# Tuning a minibinder against a bacterial transcriptional activator domain

The target is a bacterial transcriptional activator domain-containing protein from Actinomycetes.

Target sequence: MAFLRPPQVRLGLLGGFELVVDGAQVDVAWSAQRVVAYLALGGRSQPRITVASALWLDVTEERAAANLRNALWKFRATRERVITTQTKKLGLAAHVTVDVTRVVEEARKLLDPGGSAGDSSECAVGATILDVLSRDLLPDWEDDWILFKREWLRQLRIHAIEALATQLRLSGRYAEAVEAGLSAVSADPLRESAQRALIEAHLAEGNVADARRQFVIFRRLLRDDLGVLPSHALSQLVGFTSADDLHSRG

Starting minibinder sequence: MRLRRRFGGDEEALRRAAERVLERARREGLLVSDVAYDAAEAFADAFGVDPDEVGELVSDRISELEAREDYDADDFIDFLFSVIEELRR

Computed backbone of the complex, before any changes:
């Protein structure tokens, strides 16, 4: 039996642009990469004029349309596997798997207060999502529309990592909760909720010294960068009325 | 003299490629620019011209052809020859 397998098209946008068709990486010209990424992040079929105008801001409508045609021409060998075309609209083909879409859905499950409880496969997925969430959306790209998407994903990532750290801590998986907390702090060292996630993981593991050292680091960062102090609630968490004792021993 | 008259059997294959493009565009309700790739590439190959340069000129100019309601295969073929002639100068 010589049936062809269904097309397998995978699009990676985390950590950089990658297109894989039937297991082989495909080289894609820069202008075509921009079209493919724009369609993937848009989520539905879009008018050609909208796509062209978004990608070529500083030119006439006619020049933008020509540039879009040329980008699609440079992508001609693979185009029909990846892009759907109708009259005046373009979209990403439905069978294309996009890494960002999966990460967003997994992050939203972590943030859903009514999500599934107690499933060990969710914990395994959570550990995998932590690794993937460490990658930035198209990090070397400077397009304005990417900057907004990157910041949006960064905020989603940080909230999801904090939620993961909390879930791991409440499940007694303290070492993994610390790892998640470190990832959240690395994403934004000045964010108190990230620091609290790490500090709470240390405390749950019984490592009071580590928790206090992290608080002192955070207090110094806030003072040096923003001229403010940590919240009273965080100070109390690590030894509030003994704060003078900590300074006196230093 | 145009290049068109000088390639005989290649002309027949190129004409068939252009006709397939127009038939597809009409059948599927598409712009010719959406499906022109096979014909334009066949012309580039037949005349030894860089297909990316052909694509760029086609991309710049094909909107004038698409604006016509009544263009046919000969109009599209003439358009492709004009692109090739410019690139071979």
């Amino acid at each position: 039996m010589a049936f062809l397998r269904p097309p397998q098209v995978r699009l990676g946008l985390l950590g950089g642009f990658e297109l894989v068709v039937d297991g082989a990486q495909v080289d894609v010209a820069w202008s075509a990469q921009r079209v493919v990424a724009y369609l993937a992040l848009g989520g539905r079929s879009q008018p050609r004029i909208t796509v062209a105008s978004a990608l070529w801001l500083d030119v006439t409508e006619e020049r933008a349309a020509a540039n879009l045609r040329n980008a699609l021409w440079k992508f001609r060998a693979t185009r029909e596997r990846v892009i759907t075309t109708q009259t005046k609209k373009l979209g990403l083909a439905a069978h294309v798997t996009v890494d960002v879409t999966r990460v967003v859905e997994e992050a939203r499950k972590l943030l859903d207060p009514g999500g599934s409880a107690g499933d060990s496969s969710e914990c395994a997925v959570g550990a995998t999502i932590l690794d993937v969430l460490s990658r930035d959306l198209l990090p070397d790209w400077e397009d304005d529309w990417i900057l907004f998407k990157r910041e949006w994903l960064r905020q989603l990532r940080i909230h999801a990592i904090e939620a993961l750290a909390t879930q791991l801590r409440l499940s007694g998986r303290y070492a993994e909760a610390v790892e998640a907390g470190l990832s959240a702090v690395s994403a934004d060292p000045l964010r108190e909720s990230a620091q609290r996630a790490l500090i709470e993981a240390h405390l749950a593991e019984g490592n009071v010294a580590d928790a206090r050292r992290q608080f002192v680091i955070f207090r110094r960062l806030l003072r040096d960068d923003l001229g403010v102090l940590p919240s009273h609630a965080l100070s109390q968490l690590v030894g509030f009325t003994s704060a003078d004792d900590l300074h006196s021993r230093g | 003299m145009r290049l068109r008259r000088r390639f005989g059997g290649d002309e027949e294959a190129l004409r068939r490629a252009a006709e397939r493009v127009l038939e597809r565009a009409r059948r599927e309700g598409l712009l010719v620019s959406d499906v022109a790739y096979d014909a334009a590439e066949a012309f580039a190959d037949a005349f030894g011209v860089d297909p990316d340069e052909v694509g760029e000129l086609v991309s710049d100019r094909i909107s004038e052809l698409e604006a016509r309601e009544d263009y046919d295969a000969d109009d599209f073929i003439d358009f492709l020859f004009s692109v090739i002639e410019e690139l071979r100068r």

All structures and outcomes here come from a prediction model rather than measurement, and real binding may differ.

## 1. Are Ser33→Gly and Tyr37→Phe predicted to strengthen binding?

Result: No, predicted binding is weaker than for the template, the best design so far and for now the starting sequence.

Both mutations trim the binder's third helix. Ser33 rests against the target's Arg69, which glycine hardly reaches. Tyr37 lies against the target's Trp73, Arg76 and Arg79 and hydrogen-bonds to Arg79. Phenylalanine, lacking the hydroxyl, loses that bond and trades Arg76 for Leu72. The binder's Asp34 also shifts, leaning on the target's Arg48 but losing its backbone bond to Arg79 and its contact with Thr85. Either mutation could be responsible.

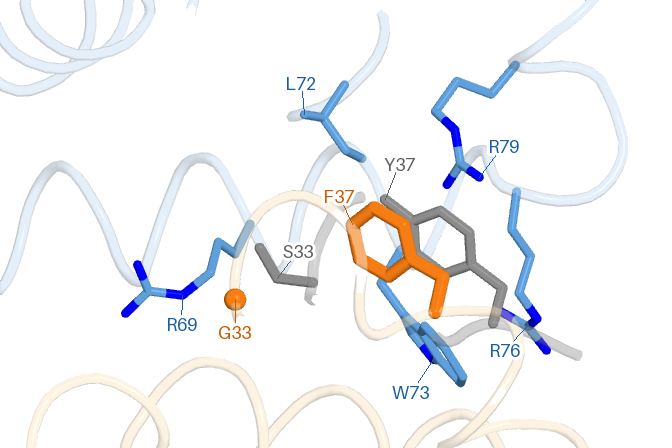
Ser33→Gly and Tyr37→Phe near target Arg69, Leu72, Trp73, Arg76 and Arg79, with old side chains in gray, new ones in orange and target residues in blue. Each close-up shows one of several predicted models, with close polar atoms joined by dashes; the text follows the consensus of the predictions, so the two can differ.

## 2. Do Arg24→His and Pro51→Ser make the modelled association less stable?

Result: Yes, it becomes far less stable, and the model cannot place the variant reliably.

In the template, Arg24 in the second helix forms a salt bridge with the target's Glu80. Histidine is shorter and mostly uncharged, so it is a poor substitute. Pro51, in the fourth helix, hydrogen-bonds through its backbone to the target's Trp73, and serine may loosen that geometry. The two effects cannot be separated.

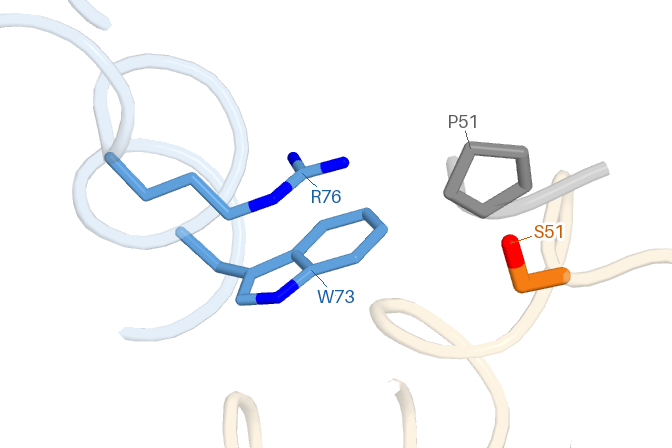
Pro51→Ser with target Trp73 and Arg76.

## 3. Are Leu30→Trp and Glu56→Asn expected to increase affinity?

Result: No, a large decrease is expected, with no trustworthy bound structure.

Leu30 sits in a binder loop, nestled against the target's Thr85 and Gln86, where tryptophan may be too bulky. Glu56, in the fourth helix, lies against the target's Asn70, and asparagine shortens it and removes its charge. Crowding at the loop is plausible but unproven.

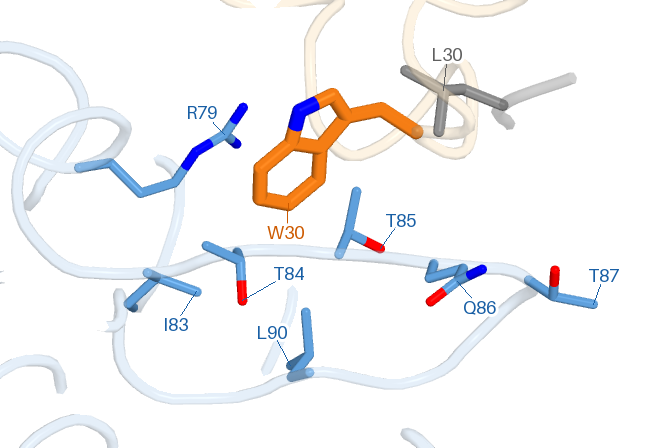
Leu30→Trp among target Arg79, Thr85, Gln86, Thr87 and their neighbors.

## 4. Would Gly55→Glu and Ser59→Thr likely compromise the binder's hold?

Result: Yes, the predicted hold is much weaker, and the binder's position becomes uncertain.

Both sites are in the fourth helix. Gly55 just grazes the target's Asn70 and Trp73. Ser59 fits against the target's Arg69 and Asn70, hydrogen-bonding through its own backbone to Arg69 and through its hydroxyl to the backbone of Asn70. Such a close approach may leave no room for a glutamate, or for threonine's extra methyl group.

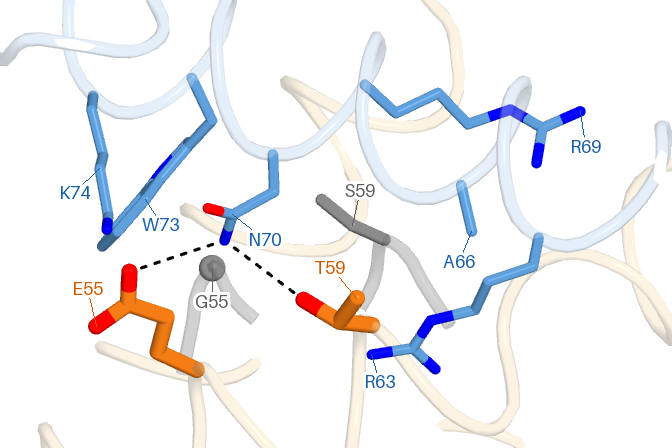
Gly55→Glu and Ser59→Thr facing target residues including Arg69, Asn70 and Trp73.

## 5. Are Asp38→Glu and Glu56→Ala predicted to strengthen binding?

Result: Yes, predicted binding is stronger, and this variant becomes the template.

The contacts do not explain the gain. Position 38, in the third helix, makes no lasting contact with the target as either residue, and Ala56 retains only a trace of the old contact with the target's Asn70. Both new residues favor helices more than those they replace, which might steady the binder. Evidently position 56 can do without its glutamate.

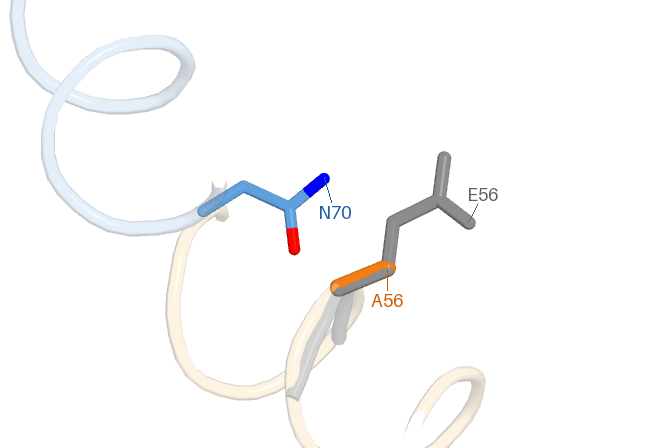
Glu56→Ala beside target Asn70.

## 6. Do Glu11→Asp and Ser63→Ala make the modelled association less stable?

Result: No, predicted stability is about the same, and the template is kept.

Position 11, in the binder's second helix, stays out of the interface and keeps its charge. Position 63, in the fourth helix, only brushes the target's Arg69 with or without its hydroxyl, so little is at stake.

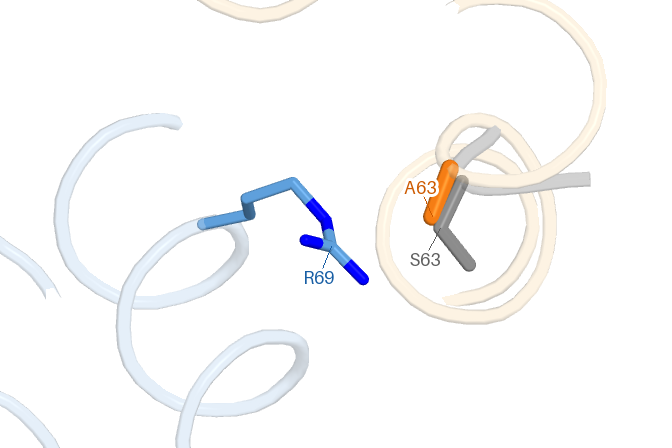
Ser63→Ala beside target Arg69.

## 7. Are Gly29→Val and Ala40→Met expected to increase affinity?

Result: No, a decrease is expected.

In this template, the loop residue Gly29 only skims the target's Thr87, whereas valine makes a backbone hydrogen bond to it. Position 40, in the third helix, rests on the target's Trp73 as either alanine or methionine. No lost contact accounts for the decline. Valine may strain a loop suited to glycine, or methionine may crowd the tryptophan.

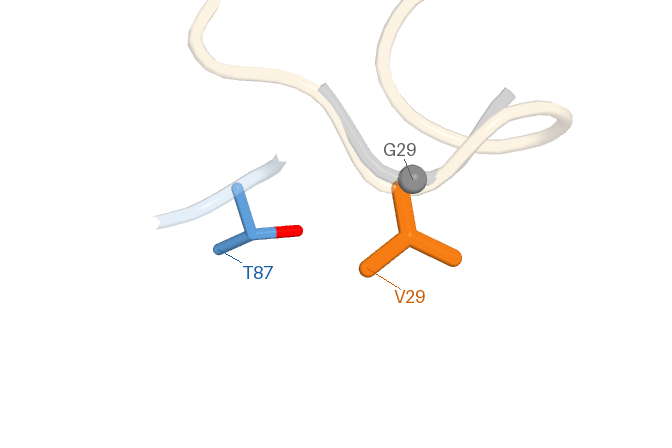
Gly29→Val beside target Thr87.

## 8. Would Leu31→Pro and Asp60→Gly likely compromise the binder's hold?

Result: Yes, the hold would probably weaken.

Proline preserves the contact that Leu31 makes from the binder's loop to the target's Arg48, and the binder's Asp34 gains contact with the target's Arg79. In the fourth helix, however, Asp60 gives up its salt bridge to the target's Arg63, leaving a glycine that scarcely meets Ala66. The lost charge pair is a reasonable suspect, although both mutations also alter backbone flexibility.

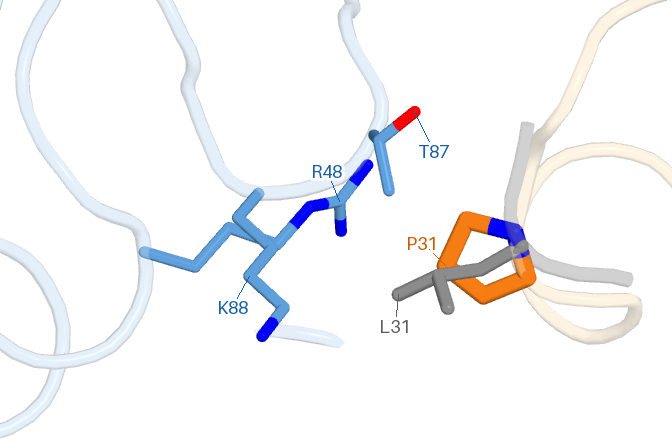
Leu31→Pro with target Arg48, Thr87 and Lys88.

## 9. Are Gly55→Phe and Ser59→Asp predicted to strengthen binding?

Result: No, predicted binding is far weaker, and no dependable arrangement of the complex emerges.

Phenylalanine adds a ring where Gly55 passes the target's Asn70 and Trp73. Aspartate might seem a good partner for the target's Arg69, but it removes the Ser59 hydroxyl that bonds to the Asn70 backbone. Together with variant 4, this suggests that at least one of these sites must stay small.

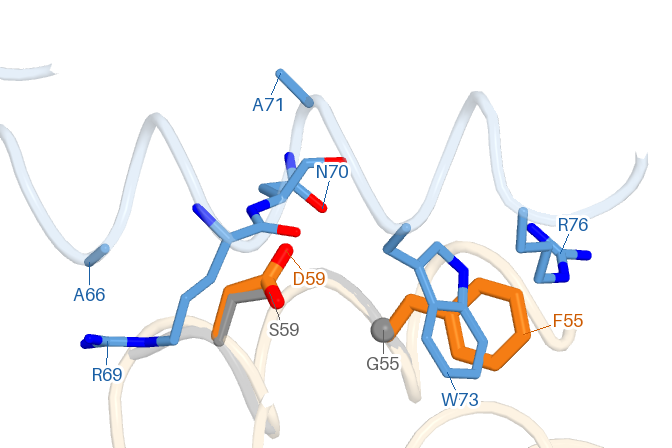
Gly55→Phe and Ser59→Asp, laid onto the template's pose, near target Arg69, Asn70 and Trp73.

## 10. Do Ala40→Gly and Ser63→Ala make the modelled association less stable?

Result: No, it is predicted to become more stable, and this variant is the new template.

Gly40 has little contact with the target's Trp73, but Val54 and Val58 in the binder's fourth helix now close against that ring. Removing a methyl group may let the tryptophan settle between the helices. Position 63 still only brushes the target's Arg69. Ser63→Ala was part of the neutral variant 6, which points toward Gly40, though neither mutation is tested alone.

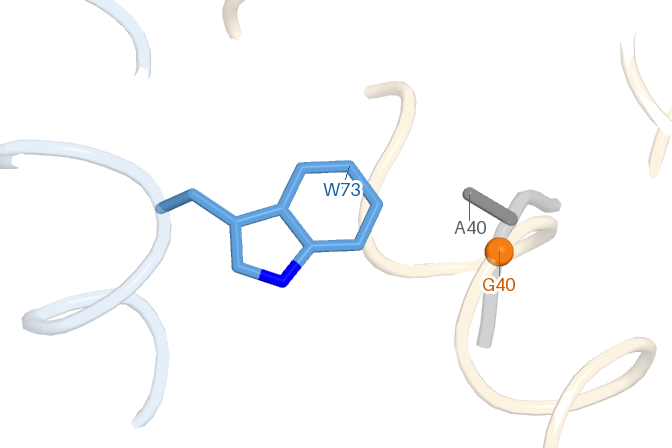
Ala40→Gly beside target Trp73.

## 11. Are Tyr37→Trp and Arg88→Leu expected to increase affinity?

Result: No, little change is expected, so the template stands.

In this template, Tyr37 lies against the target's Trp73 and Arg76 and hydrogen-bonds to Glu80. Tryptophan keeps the packing and loses the bond, so its broader ring may make up the difference. Position 88, in the binder's fifth helix, does not engage the target either way.

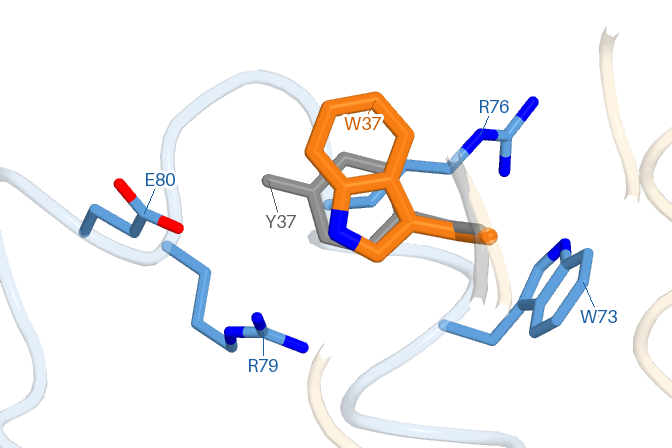
Tyr37→Trp with target Trp73, Arg76, Arg79 and Glu80.

## 12. Would Tyr37→Trp and Ala73→Val likely compromise the binder's hold?

Result: Unlikely, as the predicted hold stays about the same.

Trp37 again covers the target's Trp73 and Arg76 without bonding to Glu80. The binder's position 73, in the fifth helix, remains clear of the target. A close approach of like charges, between binder Glu38 and target Glu80, disappears with no net benefit.

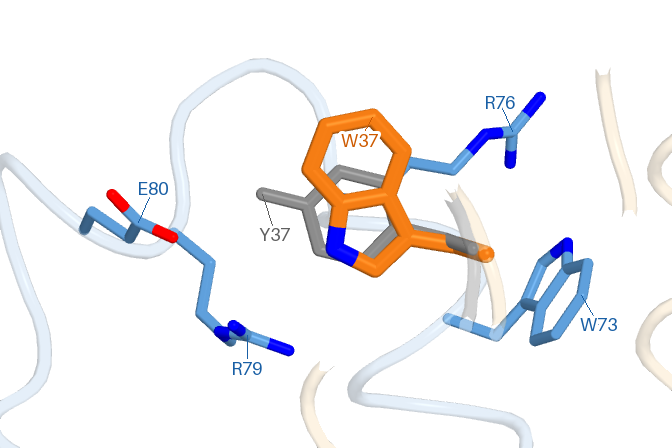
Tyr37→Trp beside target Trp73, Arg76, Arg79 and Glu80.

## 13. Are Leu31→Phe and Asp60→Ser predicted to strengthen binding?

Result: No, predicted binding falls sharply, and the model is unsure where the binder sits.

The template's Leu31 tucks against the target's Arg48 and Thr87, where a rigid aromatic ring may fit poorly. Serine cannot reproduce the salt bridge from Asp60 to the target's Arg63. Both variants that remove this aspartate fare worse, but both also change Leu31.

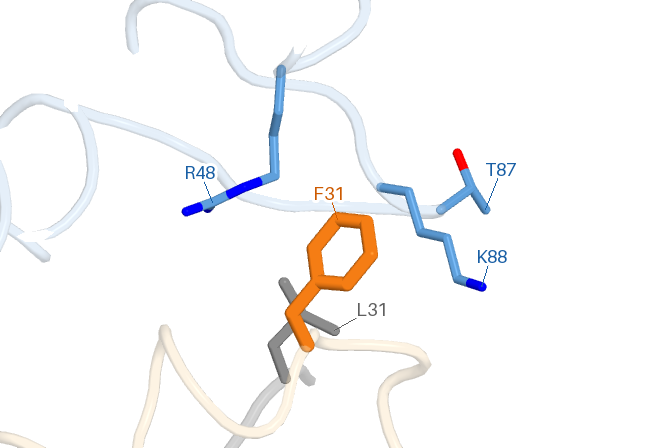
Leu31→Phe with target Arg48, Thr87 and Lys88.

## 14. Do Arg24→His and Leu31→Ile make the modelled association less stable?

Result: Yes, it becomes much less stable, with no convincing placement on the target.

Histidine again replaces the arginine that pairs with the target's Glu80. Isoleucine keeps the size of Leu31 but branches nearer the backbone, which could disturb its fit against the target's Arg48 and Thr87. Arg24→His is shared with variant 2, making it the stronger suspect without isolating it.

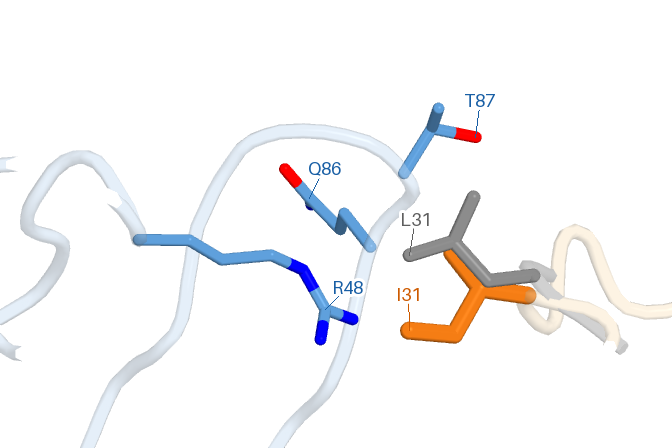
Leu31→Ile, laid onto the template's pose, with target Arg48, Gln86 and Thr87.

## 15. Are Glu11→Asp and Tyr37→Trp expected to increase affinity?

Result: No, expected affinity is essentially unchanged.

The binder's position 11 again makes no lasting contact. Trp37 keeps tyrosine's contacts with the target's Trp73 and Arg76, so the missing bond to Glu80 seems dispensable when this larger ring is present.

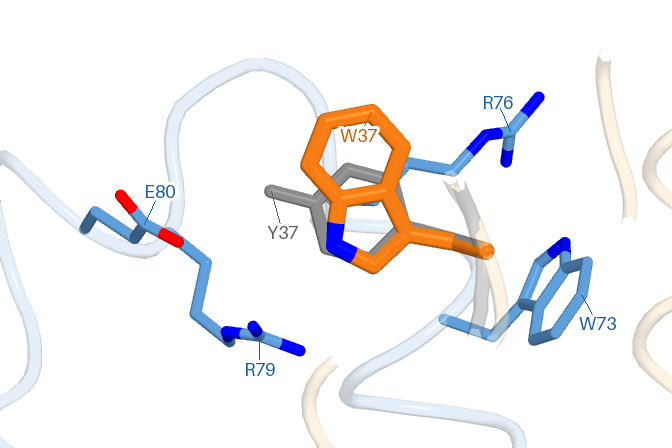
Tyr37→Trp near target Trp73, Arg76, Arg79 and Glu80.

## 16. Would Val32→Leu and Tyr37→Trp likely compromise the binder's hold?

Result: Unlikely, as the hold probably stays the same.

Position 32 belongs to the binder's third helix, but neither residue there engages the target. Trp37 repeats its packing on the target's Trp73 and Arg76 without the Glu80 bond. As in variant 12, binder Glu38 no longer crowds target Glu80, to no evident advantage.

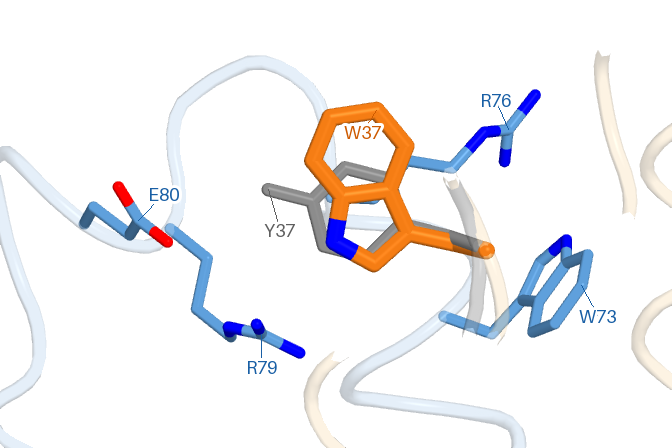
Tyr37→Trp facing target Trp73, Arg76, Arg79 and Glu80.

## 17. Are Glu41→Ala and Val58→Ile predicted to strengthen binding?

Result: No, predicted binding is far weaker, and the modelled complex is unreliable.

Glu41, in the third helix, lies along the target's Arg76 and forms a salt bridge with it, which alanine cannot do. Val58 rests on the target's Trp73, and isoleucine's extra carbon may overfill that space. Either change could explain the loss.

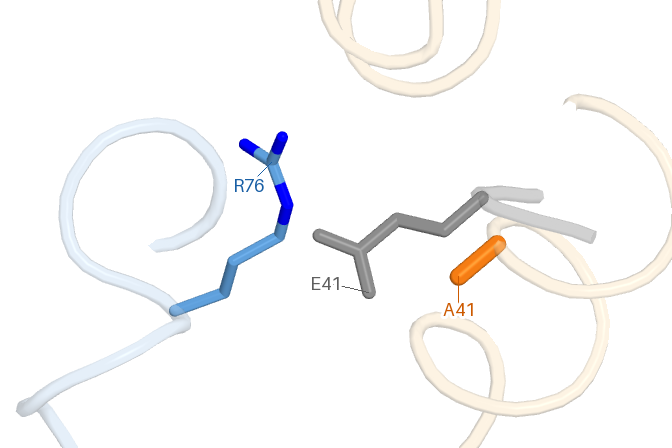
Glu41→Ala beside target Arg76.

## 18. Do Leu31→Arg and Ala63→Thr make the modelled association less stable?

Result: No, predicted stability is about the same, and the template is retained.

Arg31 trades leucine's packing for a hydrogen bond to the backbone of the target's Thr87, while bringing a positive charge close to Arg48. Binder Thr63 only grazes the target's Glu62 and Arg69. Elsewhere, binder Leu30 gains contact with target Gln86, and binder Asp34 forms a salt bridge with target Arg79. These gains may offset the repulsion.

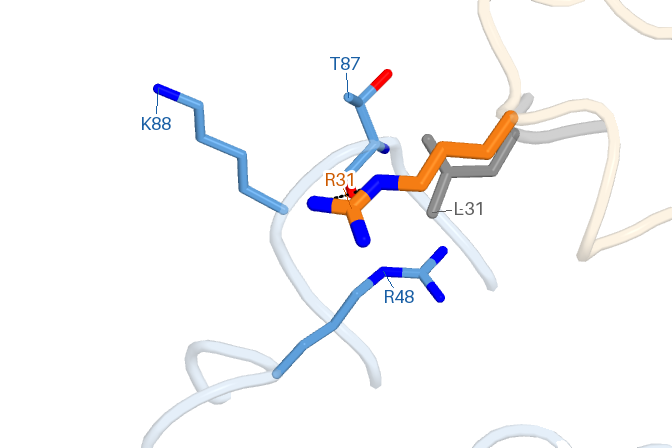
Leu31→Arg with target Arg48, Thr87 and Lys88.

## The best design

Variant 10 is the best overall, carrying Asp38→Glu, Ala40→Gly, Glu56→Ala and Ser63→Ala. It is predicted to bind better than the starting design, and its interface is modelled with confidence.

Final sequence: MRLRRRFGGDEEALRRAAERVLERARREGLLVSDVAYEAGEAFADAFGVDPDEVGALVSDRIAELEAREDYDADDFIDFLFSVIEELRR

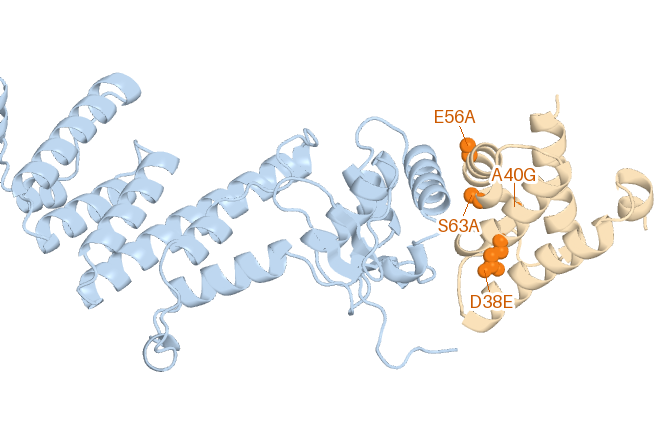
The whole final complex, with the target in pale blue, the binder in pale orange and the side chains that differ from the start as orange spheres.

## What this target wants from a binder

The predictions favor complementary charges. Binder Asp34 pairs with target Arg48, Glu41 and Asp52 with Arg76, Asp60 with Arg63, and Arg24 with Glu80. Every variant that replaces Arg24, Glu41 or Asp60 fares worse, though always alongside a second mutation.

Around the target's Trp73, they favor a roomy hydrophobic seat made from the binder's Val54, Val58 and a tiny residue at 40, with a backbone bond from Pro51. Tyrosine and tryptophan serve about equally at binder position 37. Beside the target's Arg69 and Asn70, the binder's Ser33, Gly55 and Ser59 are best left small, with alanine at 56.

In the binder's loop, the predictions favor Gly29, Leu30 and Leu31 against the target's Thr85, Thr87 and Arg48, although arginine is tolerated at 31. The main things to avoid are broken salt bridges, aromatic bulk in this loop, and larger side chains where the helices approach the target closely.